Researcher: The target is a YbjN domain-containing protein from Flavobacteriaceae: MNNKEIAAELSKLNNIRIVDDNPGYWVILLENFQLHIITDEKANRMRIICPIKDTSDLKKNQLKEAMQAHFHKALDTKYAIYDERIWSVYTHYLKELTAEMFLDAISQVFHGANNFGDSYSSSNLFFSAGDT

The starting minibinder is: SRLVRRLRRAYEVFQSLDEEAEAEAGEPSPEDRRRVREVLARNGNNSRRTLRALARLVRGSPDLPAAHLFYVIAGPDDDRFVDAVAVLMRRRRQ

Modeller: Every structure and effect described here is computed rather than measured.

Researcher: What does D18E/P76S do to the binder's affinity?

Modeller: It sharply lowers predicted affinity. Binder D18 starts with a salt bridge to target K42, while loop residue P76 grazes target D40, A43 and R45. The mutant cannot be placed reliably, so contacts cannot show which mutation is responsible. The starting design remains our reference.

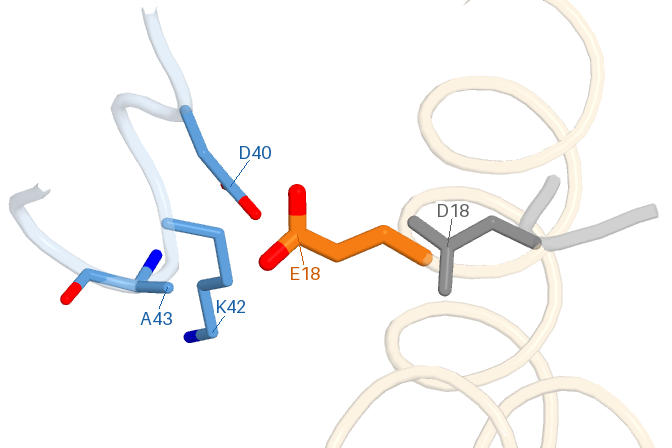
D18E near target D40, K42 and A43, with the old side chain gray, the new one orange and target residues blue. Dashes in these pictures mark polar contacts in a single prediction; the text goes by what most predictions agree on, which may be fewer bonds.

Researcher: Would D63L/I73L strengthen the binder's grip?

Modeller: No, predicted binding stays roughly level, so the reference stands. Binder position 63 makes no lasting target contact either way. L73 keeps the backbone hydrogen bond to target R47 and the packing against I49, but trades I38 for Y82 and W87. Binder H68 also gains a hydrogen bond to target Y82.

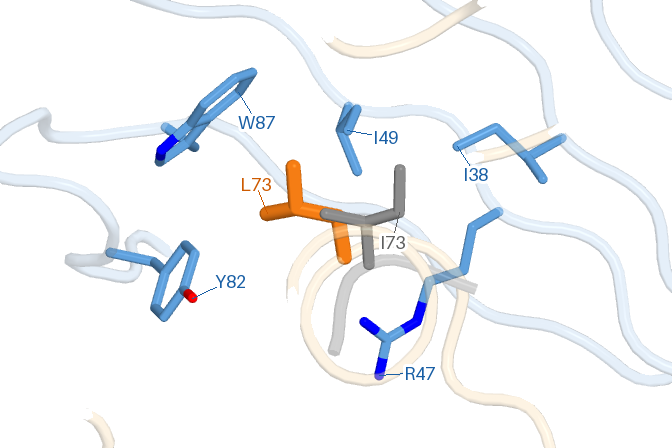
I73L among target I38, R47, I49, Y82 and W87.

Researcher: Does F70Y disrupt association with the target?

Modeller: No, modelled association improves greatly. F70, in binder helix 4, only brushes target I38 and D40. Tyrosine keeps the ring and adds a hydroxyl, and its new hydrogen bond to D40 probably explains the gain. This becomes the reference.

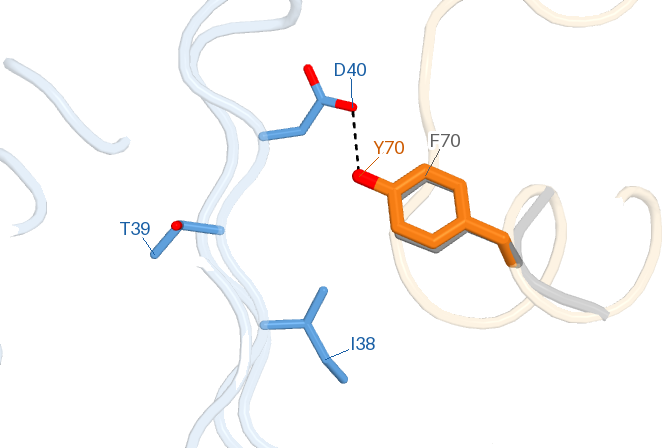
F70Y beside target I38, T39 and D40.

Researcher: If A74Y were the only difference from that reference, would binding remain the same?

Modeller: No, it is predicted to fall steeply. Binder A74 sits close to target I38, R45 and R47. Tyrosine rests against I38, but binder L3 and R8 lose their packing with target P51 and Y25, respectively. The bulky ring may shift how helix 1 sits.

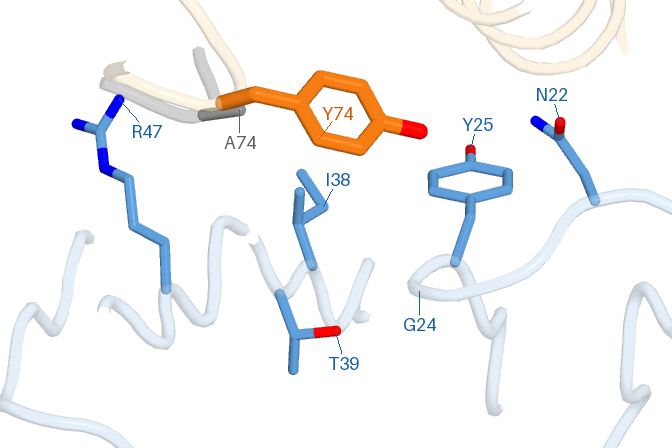
A74Y near target Y25, I38 and R47.

Researcher: Does L3I/Y70H make the binder stickier?

Modeller: No, far less sticky in the prediction. Binder L3 lies against target H36, P51 and W87, whereas isoleucine, branching nearer the backbone, retains only P51. The shorter H70 loses the hydrogen bond to target D40. Either loss could matter.

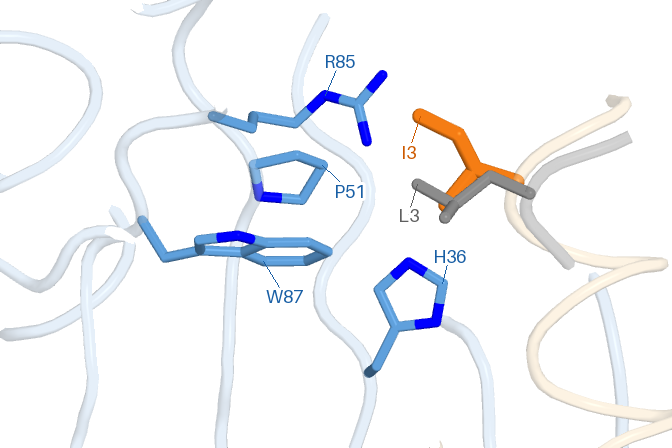
L3I beside target H36, P51, R85 and W87.

Researcher: Does A74D/R80H give better affinity than the reference?

Modeller: No, much poorer predicted affinity. The mutations put a carboxylate near target I38 and remove the binder arginine that pairs with target D40. Both could be costly, but the modelled complex is too uncertain to tell.

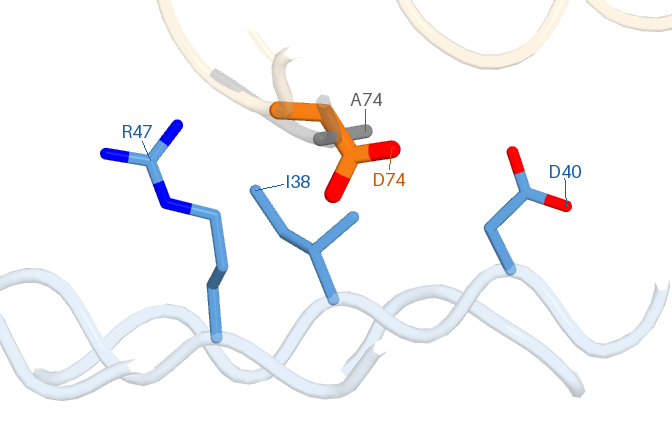
A74D near target I38, D40 and R47.

Researcher: What does Y11H/I73L do to affinity?

Modeller: It raises predicted affinity, and both mutations join F70Y in the reference. Binder H11 still touches target Y25, but loses the G24 contact and the hydrogen bond to P23's backbone. Binder L73 trades target I38 for Y82, which again gains a hydrogen bond from binder H68. Engaging Y82 may help, but I73L was neutral alongside D63L, so neither mutation earns sole credit.

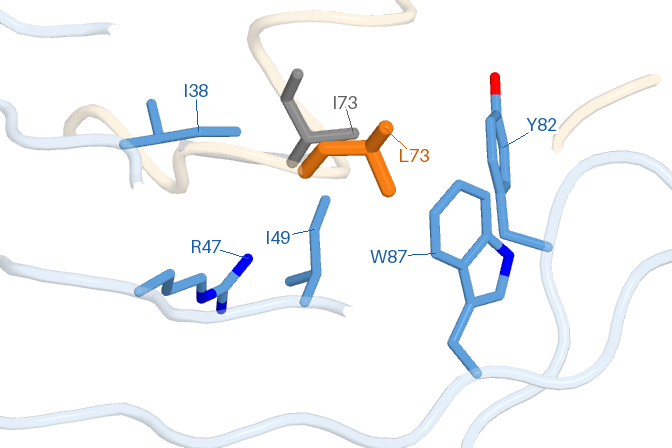
I73L with target I38, R47, I49, Y82 and W87.

Researcher: Would P76V tighten the grip?

Modeller: No, it weakens the modelled grip. Valine gives up proline's light contacts with target D40, A43 and R45, and binder Y70 loses its bond to D40. Proline's rigid ring may hold the loop in a shape that supports that bond.

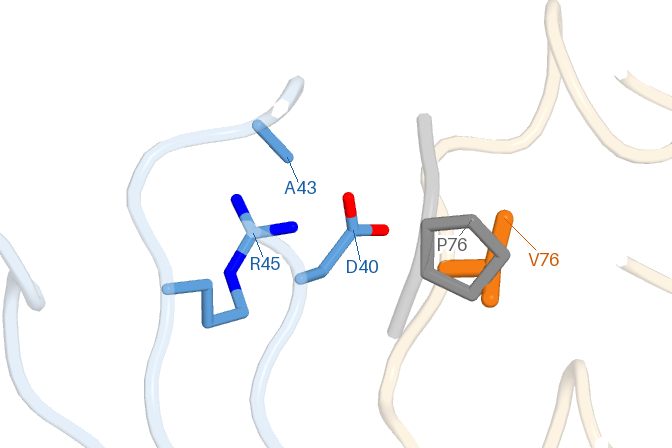
P76V near target D40, A43 and R45.

Researcher: Does D18E alone disrupt association?

Modeller: Yes, severely, according to the prediction. Binder E18 keeps the salt bridge to target K42 and adds packing against it, so the contacts do not explain the drop. Glutamate's extra carbon may fit the spacing poorly.

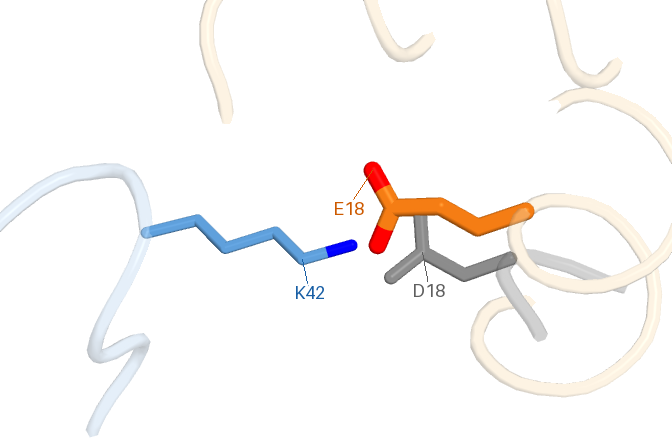
D18E beside target K42.

Researcher: With V4H as the only change, would binding stay the same?

Modeller: Yes, predicted binding is about the same, so V4 stays. Valine touches target V27. Histidine also reaches target V19, D20 and Y25, with hydrogen bonds to the latter two. The cost of stripping water from polar groups may cancel the benefit.

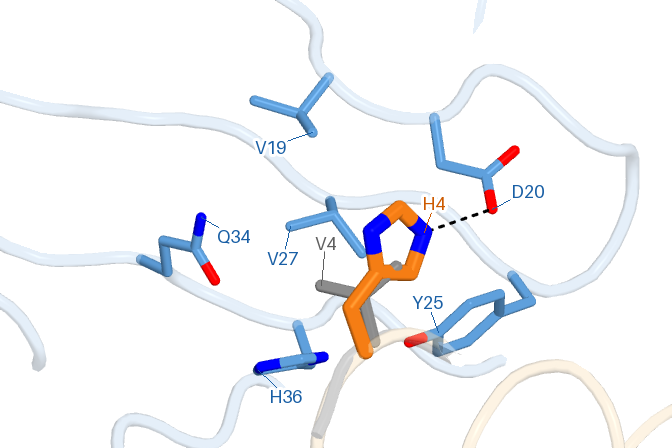
V4H among target V19, D20, Y25 and V27.

Researcher: Is the binder stickier with L7V/P76V?

Modeller: No, it is predicted to be much less sticky. Binder V7 still meets target Y25 and H36, but binder L3 loses target H36, and binder Y70 again loses its bond to target D40. The drop exceeds that of P76V alone, suggesting that the smaller V7 adds a cost in this pairing.

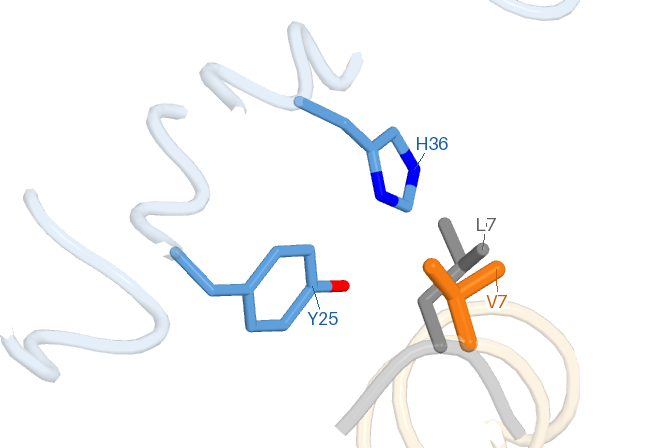
L7V beside target Y25 and H36.

Researcher: Does L7V/R80Q improve on the reference's affinity?

Modeller: No, computed affinity is about equal, and neither mutation is kept. Binder V7 holds target Y25 but loses H36. Binder Q80 replaces the salt bridge to target D40 with a hydrogen bond and removes a positive charge beside target K42. That relief might offset the lost packing, or both mutations may simply be mild.

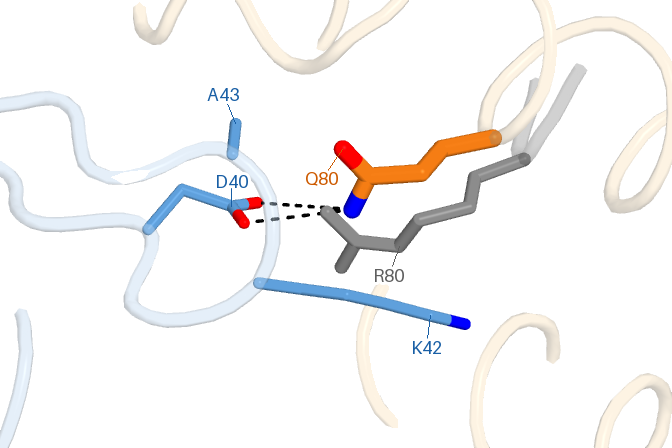
R80Q near target D40, K42 and A43.

Researcher: How does D78E affect affinity?

Modeller: Predicted affinity holds steady, and the reference is unchanged. Neither acid makes lasting target contact from this spot in binder helix 5, which may be why the swap is tolerated here but not at position 18.

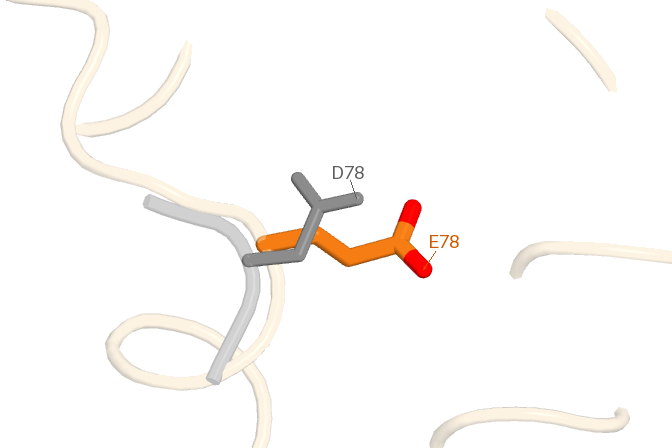
D78E, with no target residue close enough to draw.

Researcher: Would L69K strengthen the grip?

Modeller: No, modelled binding stays roughly where it was, so L69 remains. Lysine lies against target Y82 as leucine does, presumably through its hydrocarbon stem. Binder R6 loses its salt bridge to target D83, and binder H68 its hydrogen bond to target Y82, with no evident net penalty.

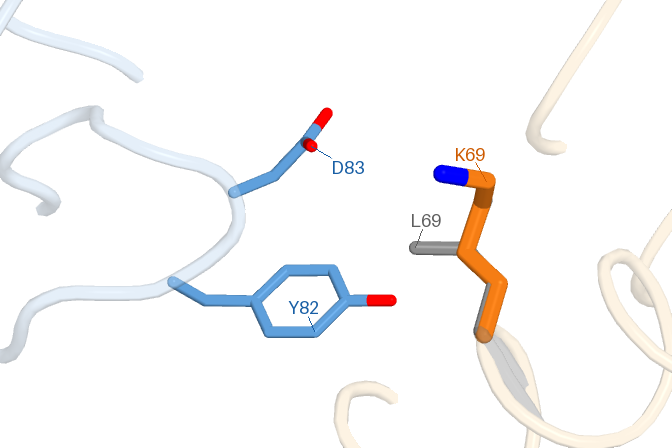
L69K beside target Y82 and D83.

Researcher: Does L64A disrupt association?

Modeller: Yes, predicted association suffers badly. Neither side chain has a stable target contact, yet binder Y70 loses its bond to target D40. L64 may brace helix 4 within the binder, helping to position Y70.

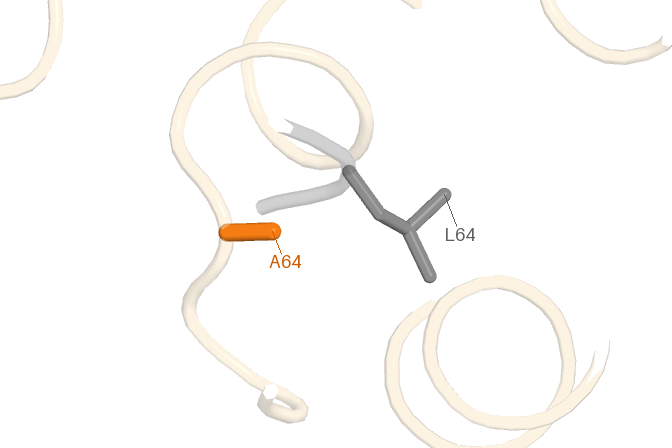
L64A, with the old binder laid onto the new pose and no target residue close enough to draw.

Researcher: Would binding remain the same with R48F/R80Y?

Modeller: No, it is expected to decrease greatly. In binder helix 3, R48 forms a salt bridge with target E84, while phenylalanine finds no steady partner. Binder Y80 loses the bridge to target D40, instead touching K42 and A43 and hydrogen-bonding to K42's backbone. Losing these charge pairs plausibly hurts, though this round cannot separate them.

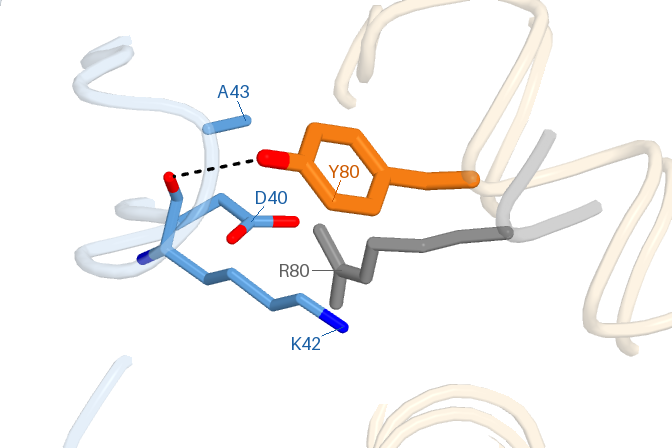
R80Y near target D40, K42 and A43.

Researcher: Which design is best overall?

Modeller: Y11H/F70Y/I73L, which has a confidently modelled interface and is predicted to bind far better than the start: SRLVRRLRRAHEVFQSLDEEAEAEAGEPSPEDRRRVREVLARNGNNSRRTLRALARLVRGSPDLPAAHLYYVLAGPDDDRFVDAVAVLMRRRRQ

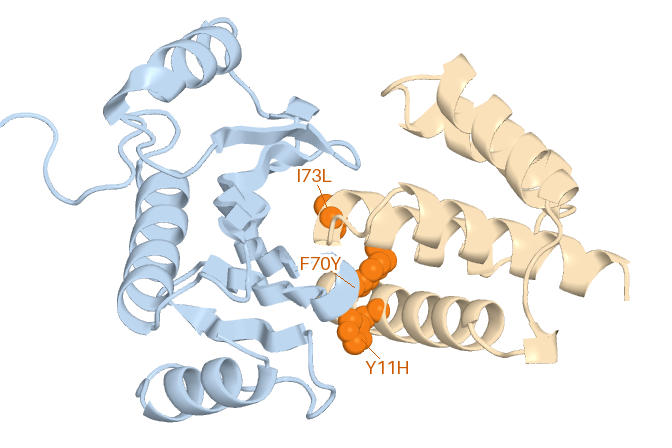
The final complex, with the target pale blue, the binder pale orange and the Y11H, F70Y and I73L side chains as orange spheres.

Researcher: What does this target want from a binder?

Modeller: The predictions most clearly favor tyrosine at binder position 70, hydrogen-bonded to target D40 and apparently supported by binder L64 and P76. Nearby, binder L69, V72 and L73 supply nonpolar packing against target Y82, with L73 also reaching I49. The binder backbone at 72, 73 and 75 bonds to target R47 and R45.

In helix 1, they favor hydrophobic L3, V4 and L7 against target Y25, V27, H36, P51 and W87, along with H11 when paired with L73. They also favor aspartate at binder position 18 facing target K42, and probably arginine at 48 facing target E84. Binder position 80 seems to accept arginine or glutamine as a partner for target D40.

They argue against a bulky or possibly acidic residue at binder position 74, lengthening D18, shrinking L64, replacing P76, or making both R48 and R80 aromatic. Extra contacts alone do not ensure better predicted binding.